# Tuning a minibinder against a bacterial carboxypeptidase regulatory-like domain

The target was a bacterial carboxypeptidase regulatory-like domain-containing protein, possibly just one domain of it. Its binding site combined strands and their neighbouring loops with a loop between helical segments.

Target sequence: MSIPSATRLRPARRATRFLFAPLALALIVPGCSDDGLGDRYKVSGTVTYKDKPVSSGSIQFYPAGGGGPDQRGATGVITDGSYTLSTQGNDDGAFPGDYVVAITARKPDMGEAKANAEKIGGLYRQEDVAKAYKKASSDIPTKYESPESGGLKAKVEAKSNTIDFTLTD

Starting binder, 78 residues: SISKIEIIKAVASEGFYFVEYVLEGKKEKRIIVIDPYPGPAGFYPVRAEFDGKIEFYELPKDEYEELRDKIRKFLEAR

Folding the sequences together gives this model.
Amino acid sequence: MSIPSATRLRPARRATRFLFAPLALALIVPGCSDDGLGDRYKVSGTVTYKDKPVSSGSIQFYPAGGGGPDQRGATGVITDGSYTLSTQGNDDGAFPGDYVVAITARKPDMGEAKANAEKIGGLYRQEDVAKAYKKASSDIPTKYESPESGGLKAKVEAKSNTIDFTLTD
Amino acid sequence: SISKIEIIKAVASEGFYFVEYVLEGKKEKRIIVIDPYPGPAGFYPVRAEFDGKIEFYELPKDEYEELRDKIRKFLEAR
């Protein structure tokens, strides 16, 4: 009896890591690199607001164009004002190109979500996590949470990149 | 806590880990599917199956990484 192969994973951050049939075909594209996606370049930097580092948060780089099927964004976690980007994971950076950027800096109280998770074996319910984030105040102006409202842009070049963001009211 | 699981079986297939485990002190088996190479996030999705029912859950980064590392060690021991 074979293991059920239907994969219905859904990332909490709505990253594009879900494997549906069309996406699996993209992984067949031949490449001599580590994952067949072509070259990504390191991206790191800092995020500050009111002259202080953003202590924790997330950063998303969205491709600025109406890209084809191979155009991917990149994400990072902000820790003590610093971030690194991953497209596939392991800080592999981003594809070269122009990006619009979104930043979220909320510190949710996860107490209720954790208590509920313990009742069901340690797994967190998605609605509990989402609720906790919605209740949390933002440490930065919320316009930055959407790529269309924050006005943040970046260009990733085919080399190691350092890209800093200074956030304002 | 997810840190107190006992892994019964694990398979790497189609870019995912498929894992059957029990919680400490419990008889019930759970089947979960995780992405071993997720993008960076604060929480990571977990697909769970219990009694034929499929549901989607999350784990915070540190707990997800702990689970993934435990699965990798199990797979390497085979």
């Amino acid at each position: 009896m074979s293991i059920p192969s239907a994969t219905r994973l859904r990332p909490a951050r709505r990253a594009t890591r879900f494997l549906f049939a069309p996406l699996a075909l993209a992984l067949i594209v031949p490449g001599c690199s580590d994952d067949g996606l072509g070259d990504r370049y390191k991206v790191s930097g800092t995020v500050t607001y009111k002259d202080k580092p953003v202590s924790s948060g997330s950063i998303q780089f969205y491709p600025a164009g109406g890209g084809g099927p191979d155009q991917r964004g990149a994400t990072g976690v902000i820790t003590d004002g610093s971030y690194t980007l991953s497209t596939q994971g392991n800080d592999d950076g981003a594809f070269p190109g122009d990006y619009v950027v979104a930043i979220t800096a909320r510190k949710p109280d996860m107490g209720e979500a954790k208590a509920n998770a313990e009742k069901i074996g340690g797994l967190y319910r998605q609605e509990d996590v989402a609720k906790a984030y919605k209740k949390a105040s933002s440490d930065i102006p919320t316009k930055y949470e959407s790529p269309e409202s924050g006005g943040l842009k970046a260009k990733v070049e085919a080399k190691s990149n350092t890209i800093d963001f200074t956030l304002t009211d | 806590s997810i840190s107190k699981i006992e892994i019964i079986k694990a398979v790497a297939s189609e870019g995912f880990y498929f894992v059957e485990y029990v919680l400490e002190g419990k008889k019930e088996k759970r089947i979960i599917v995780i992405d071993p190479y997720p993008g960076p996030a604060g929480f990571y999705p977990v697909r769970a199956e219990f009694d034929g029912k499929i549901e989607f859950y999350e784990l915070p980064k540190d707990e997800y990484e702990e689970l993934r590392d435990k699965i990798r060690k199990f797979l390497e021991a085979r």

All structures and effects on binding here were computed rather than measured, and may be mistaken. Each round changed the binder and was compared with the incumbent, the best design up to that point.

## The binder's second strand

Round 1 tried F16K, which was predicted to be tolerated, leaving the incumbent in place. The phenylalanine had rested against target L19, whereas the lysine found no lasting partner and the binder sat differently. That hydrophobic contact therefore seemed dispensable.

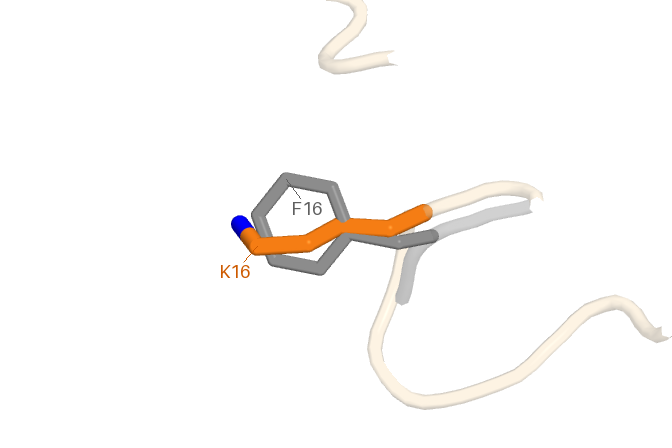
F16K is shown with the old side chain gray and the new one orange; target residues, blue in close-ups, were too distant to draw. Each close-up shows one of several predicted models, with close polar atoms joined by dashes; the discussion ignores those that don't recur across predictions.

In round 2, F16R with G39A was also predicted to be tolerated, and neither was kept. Arginine likewise gave up target L19, while the alanine grazed target Q60. In a shifted pose, binder P40 traded target S86 for Q60 and binder A41 reached target Y133, without net benefit.

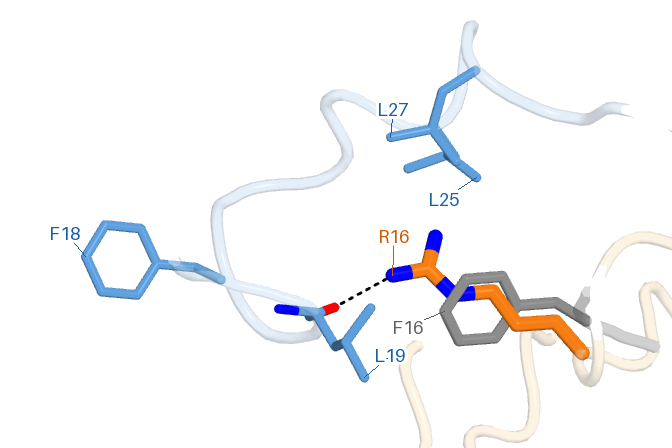
F16R is shown with target F18, L19, L25 and L27.

## The sixth strand and the N-terminus

Round 3 paired Y57S with E63M and was predicted to be damaging. The tyrosine had lain against target I120, L123, Y124 and R125, and the glutamate had hydrogen-bonded to target Y124. The variant could not be placed reliably. Serine lacks the ring's broad surface and methionine is a poor hydrogen-bond partner, so either loss could have mattered.

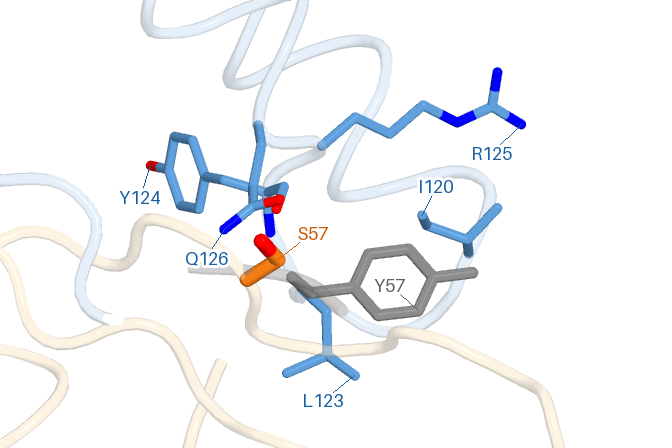
Y57S is overlaid on the earlier pose beside target I120, L123, Y124 and R125.

I2V, in round 4, was predicted to be advantageous and became the incumbent. The isoleucine had only skimmed target G121, G122 and L123, and the smaller valine skimmed just the glycines. The binder adopted a different pose, but these faint contacts did not explain the gain.

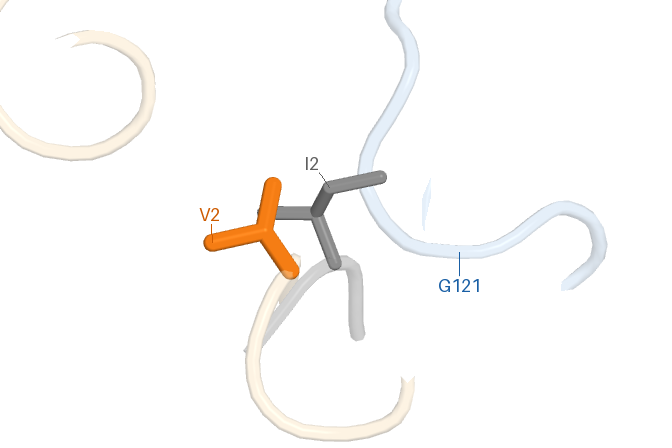
I2V is shown beside target G121.

## The fourth to sixth strands and the loops

Round 5 combined G39L and P45R, a pair predicted to be strongly advantageous and carried forward. Position 39 remained in faint contact with target T75, and the arginine brushed target Q126, where proline had lacked a steady partner. As the pose shifted, binder F43 met target Y133, binder Y44 met target G89, and the backbone of binder E14 hydrogen-bonded to target Q88. Replacing glycine and proline alters backbone preferences, so the benefit may have come from reseating the strands.

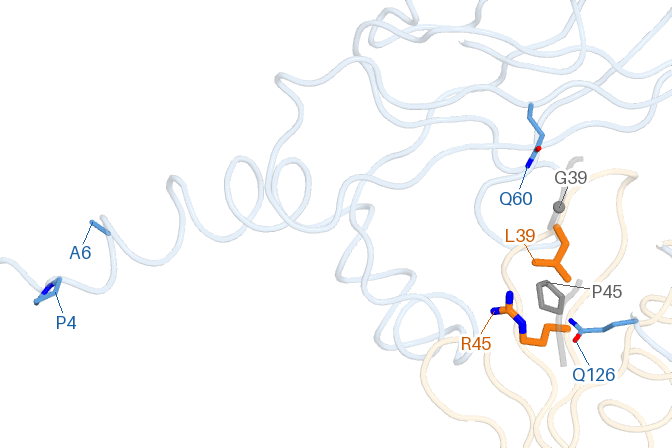
G39L and P45R are shown with target P4, A6, Q60 and Q126.

E14K and Y57F followed in round 6, were predicted to be advantageous, and were both kept. Position 14 retained its backbone hydrogen bond to target Q88 but lost the one to target D34. Phenylalanine covered the same residues as tyrosine, suggesting the hydroxyl was unnecessary. Lysine may have suited the acidic target D34 and D35 better than glutamate, although neither change was tested alone.

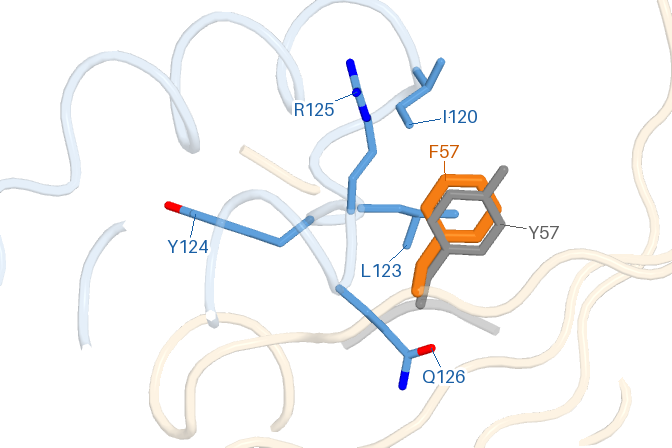
Y57F is shown with target I120, L123, Y124 and R125.

Round 7 brought S1L, G15L and A41Y, together predicted to be damaging. Position 1 exchanged a backbone hydrogen bond to target E118 for packing against target G122, and position 15 lost its light touch on target Q88. The tyrosine met target Y133, as alanine already had. Hydrogen bonds from binder P36 to target G89 and binder Y37 to target R72 disappeared, so the added bulk may have unsettled the fit despite new contacts elsewhere.

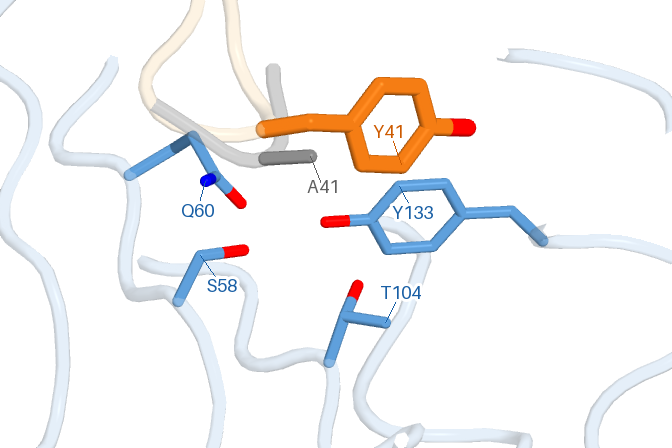
A41Y is shown among target S58, Q60, T104 and Y133.

For round 8, the combination of K14Y and F57K was predicted to be severely damaging. No dependable pose emerged. Lysine 14 had bonded to target Q88 through backbone, whereas the ring at 57 had covered target I120, L123, Y124 and R125. Putting a charge on that largely hydrophobic patch was a plausible cause, though K14Y may have contributed.

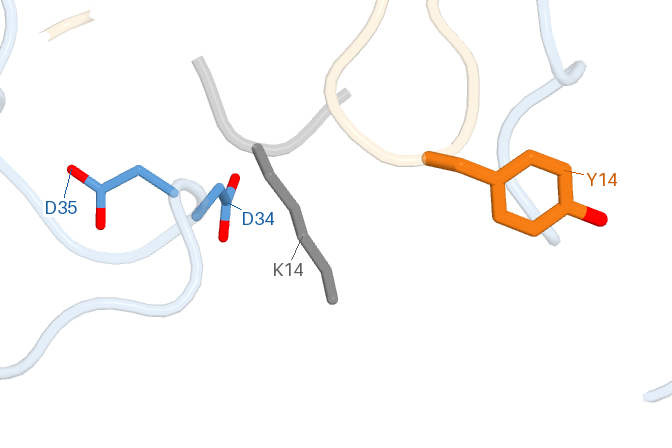
K14Y is overlaid on the earlier pose near target D34 and D35.

S1T, Y37Q and F57M made up round 9 and were predicted to be very damaging. Threonine preserved the backbone bond to target E118, and methionine reached the same residues as phenylalanine. The clearest loss was at 37, where tyrosine had both packed against and hydrogen-bonded to target R72 and Q88, while glutamine merely grazed target R72 and G73. That suggested a role for this ring, without clearing the other changes.

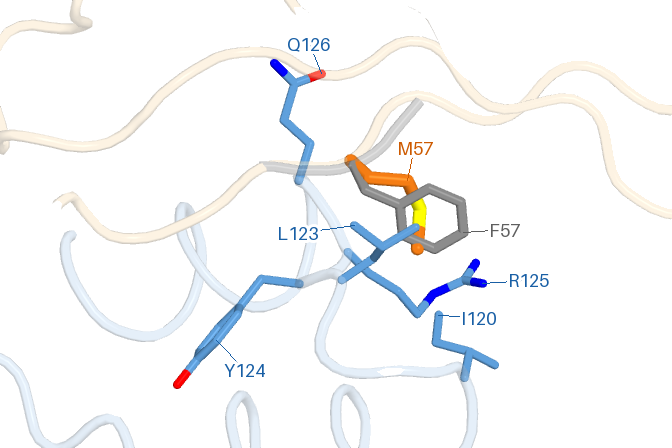
F57M is shown with target I120, L123, Y124 and R125.

Round 10, F56M with F57Q, was predicted to be highly damaging too. Position 56 went from brushing target Q126 to packing against it with a backbone hydrogen bond. Glutamine at 57, however, kept target L123 and Y124 while losing I120 and R125. The added contacts apparently could not compensate for a smaller, polar residue on this patch.

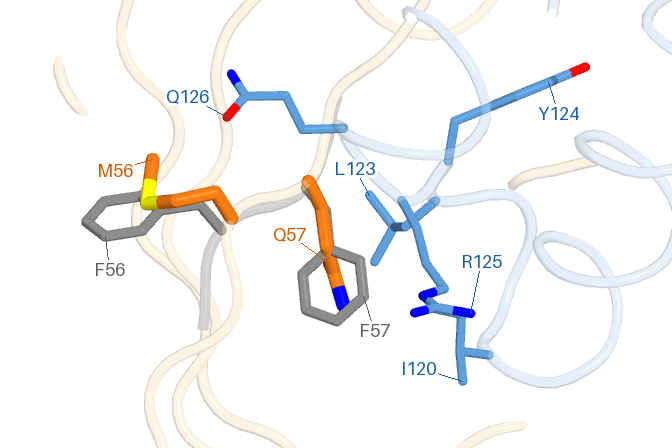
F56M and F57Q are shown with target I120, L123, Y124, R125 and Q126.

In round 11, Y44F, F57Y and Y64L were predicted to be advantageous, and all entered the incumbent. Tyrosine 44 had touched target G89, while phenylalanine spread across target T75, S86, Q88 and G89, perhaps fitting more closely without the hydroxyl. The restored tyrosine at 57 kept the same partners, and position 64 eased away from target G89. Binder D35 gained a salt bridge to target R72, although some hydrogen bonds were lost elsewhere. No single change could be credited.

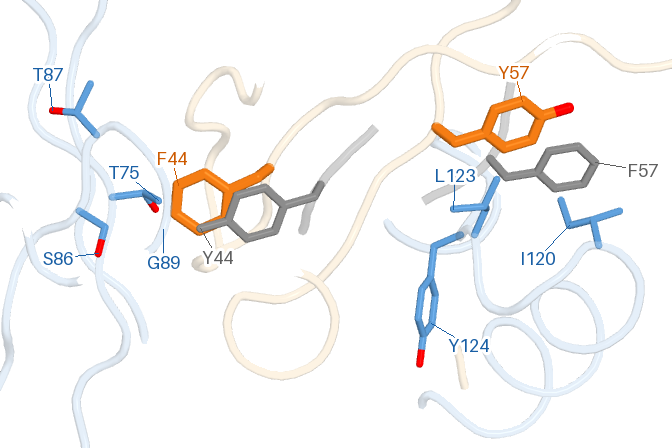
Y44F and F57Y are shown with target T75, S86, G89, I120, L123 and Y124.

Round 12 introduced P38V and Y57W, with an effect predicted to be severely damaging. Proline had nestled against target G73, A74, T75 and T87, and tyrosine against the patch around target L123, but the variant had no trustworthy placement. Losing proline's rigid shape, oversizing the ring at 57, or both could have been responsible.

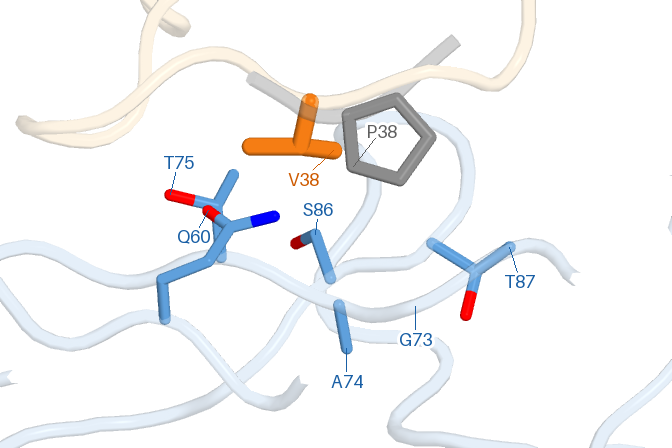
P38V is overlaid on the earlier pose beside target G73, A74, T75 and T87.

## Around target E118, R72 and T75

K4R, the only change in round 13, was predicted to be tolerated and was not adopted. Lysine had made no stable contact, and arginine only just reached target E118. A salt bridge also appeared between binder D35 and target R14, but this charge-preserving swap brought no evident gain.

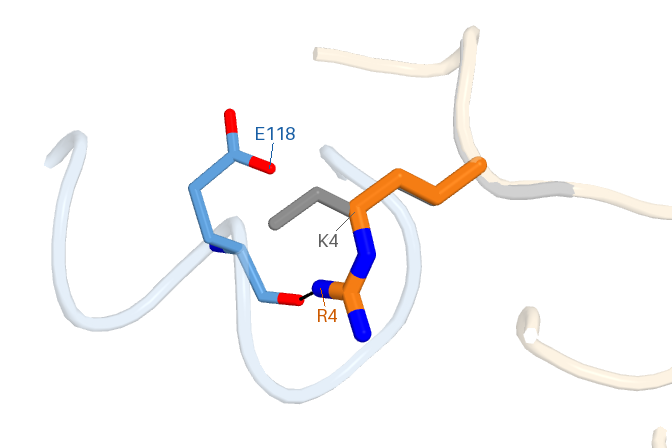
K4R is shown near target E118.

Round 14 tested Y37E with F50K, which was predicted to be damaging. Tyrosine had hydrogen-bonded to the backbone of target D70 and Q71 and leaned on R72. Glutamate hardly touched that arginine despite its opposite charge. Lysine at 50 lost the phenylalanine's contact with target I120, so both changes gave up aromatic packing, a likely source of the decline.

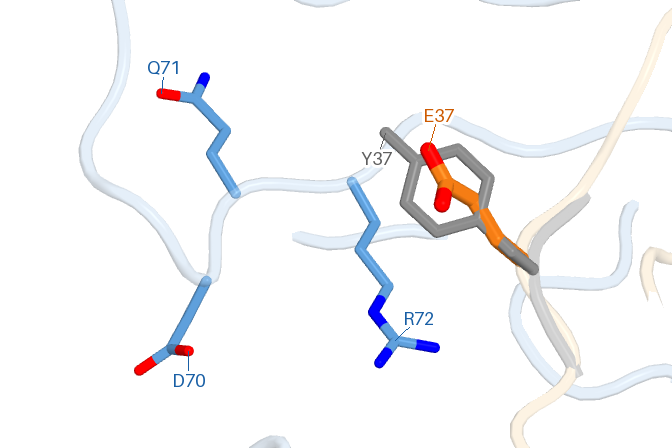
Y37E is shown with target D70, Q71 and R72.

L23H and G42L, in round 15, were predicted to be strongly damaging. Leucine 23 had sat against target I120 and G121, while histidine left I120 and hydrogen-bonded to target E118. Position 42 lost its backbone bond to target T75 and instead pressed against target S58 and V77. The pose shifted and the salt bridge to target R72 broke, possibly because leucine needed room that glycine had not.

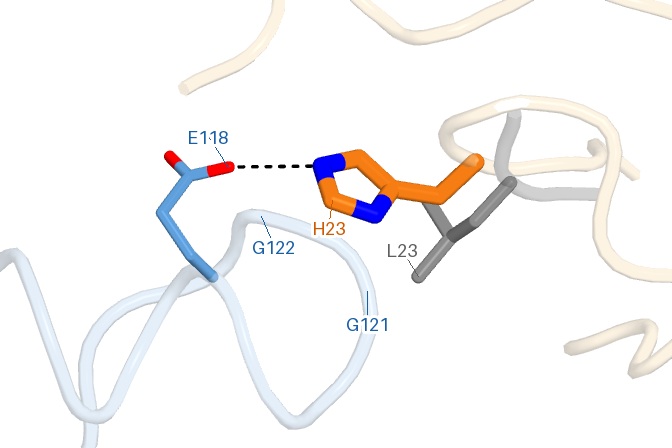
L23H is shown with target E118, G121 and G122.

## The whole interface

The best design came from round 11. It carried I2V, E14K, G39L, Y44F, P45R and Y64L, together predicted to be strongly advantageous over the start.

Final binder: SVSKIEIIKAVASKGFYFVEYVLEGKKEKRIIVIDPYPLPAGFFRVRAEFDGKIEFYELPKDELEELRDKIRKFLEAR

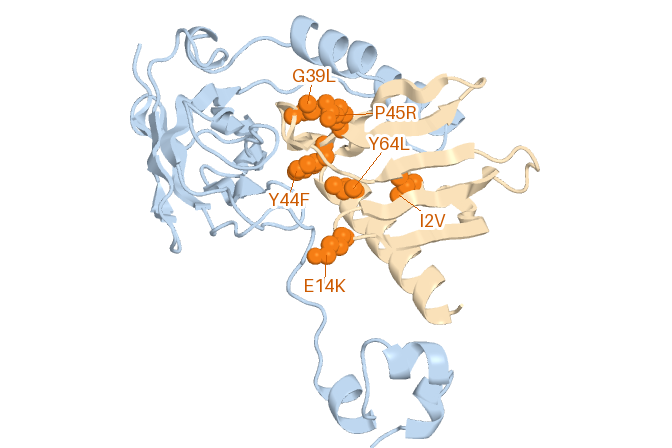
The final complex is shown with the target pale blue, the binder pale orange and side chains that differ from the start as orange spheres.

The predictions favored tyrosine or phenylalanine at binder position 57, covering target I120, L123, Y124 and R125, with hydrophobic binder L23, I32, F43, F50 and L59 around that patch. Across the target's strands and adjoining loops, they favored binder Y37 and an acidic D35 against target R72, a compact P38 and an aromatic F44 against target T75, and glycine at binder 42 with its backbone hydrogen bond. Binder L39 and R45 were favored as a pair, perhaps for their effect on the pose.

Binder positions 4 and 16 accepted the basic residues tried. The predictions disfavored designs with a small, polar, flexible or oversized residue at 57, without the ring at 37, or with added bulk at 41 or 42. Each of those changes came with others, so they were warnings rather than isolated effects.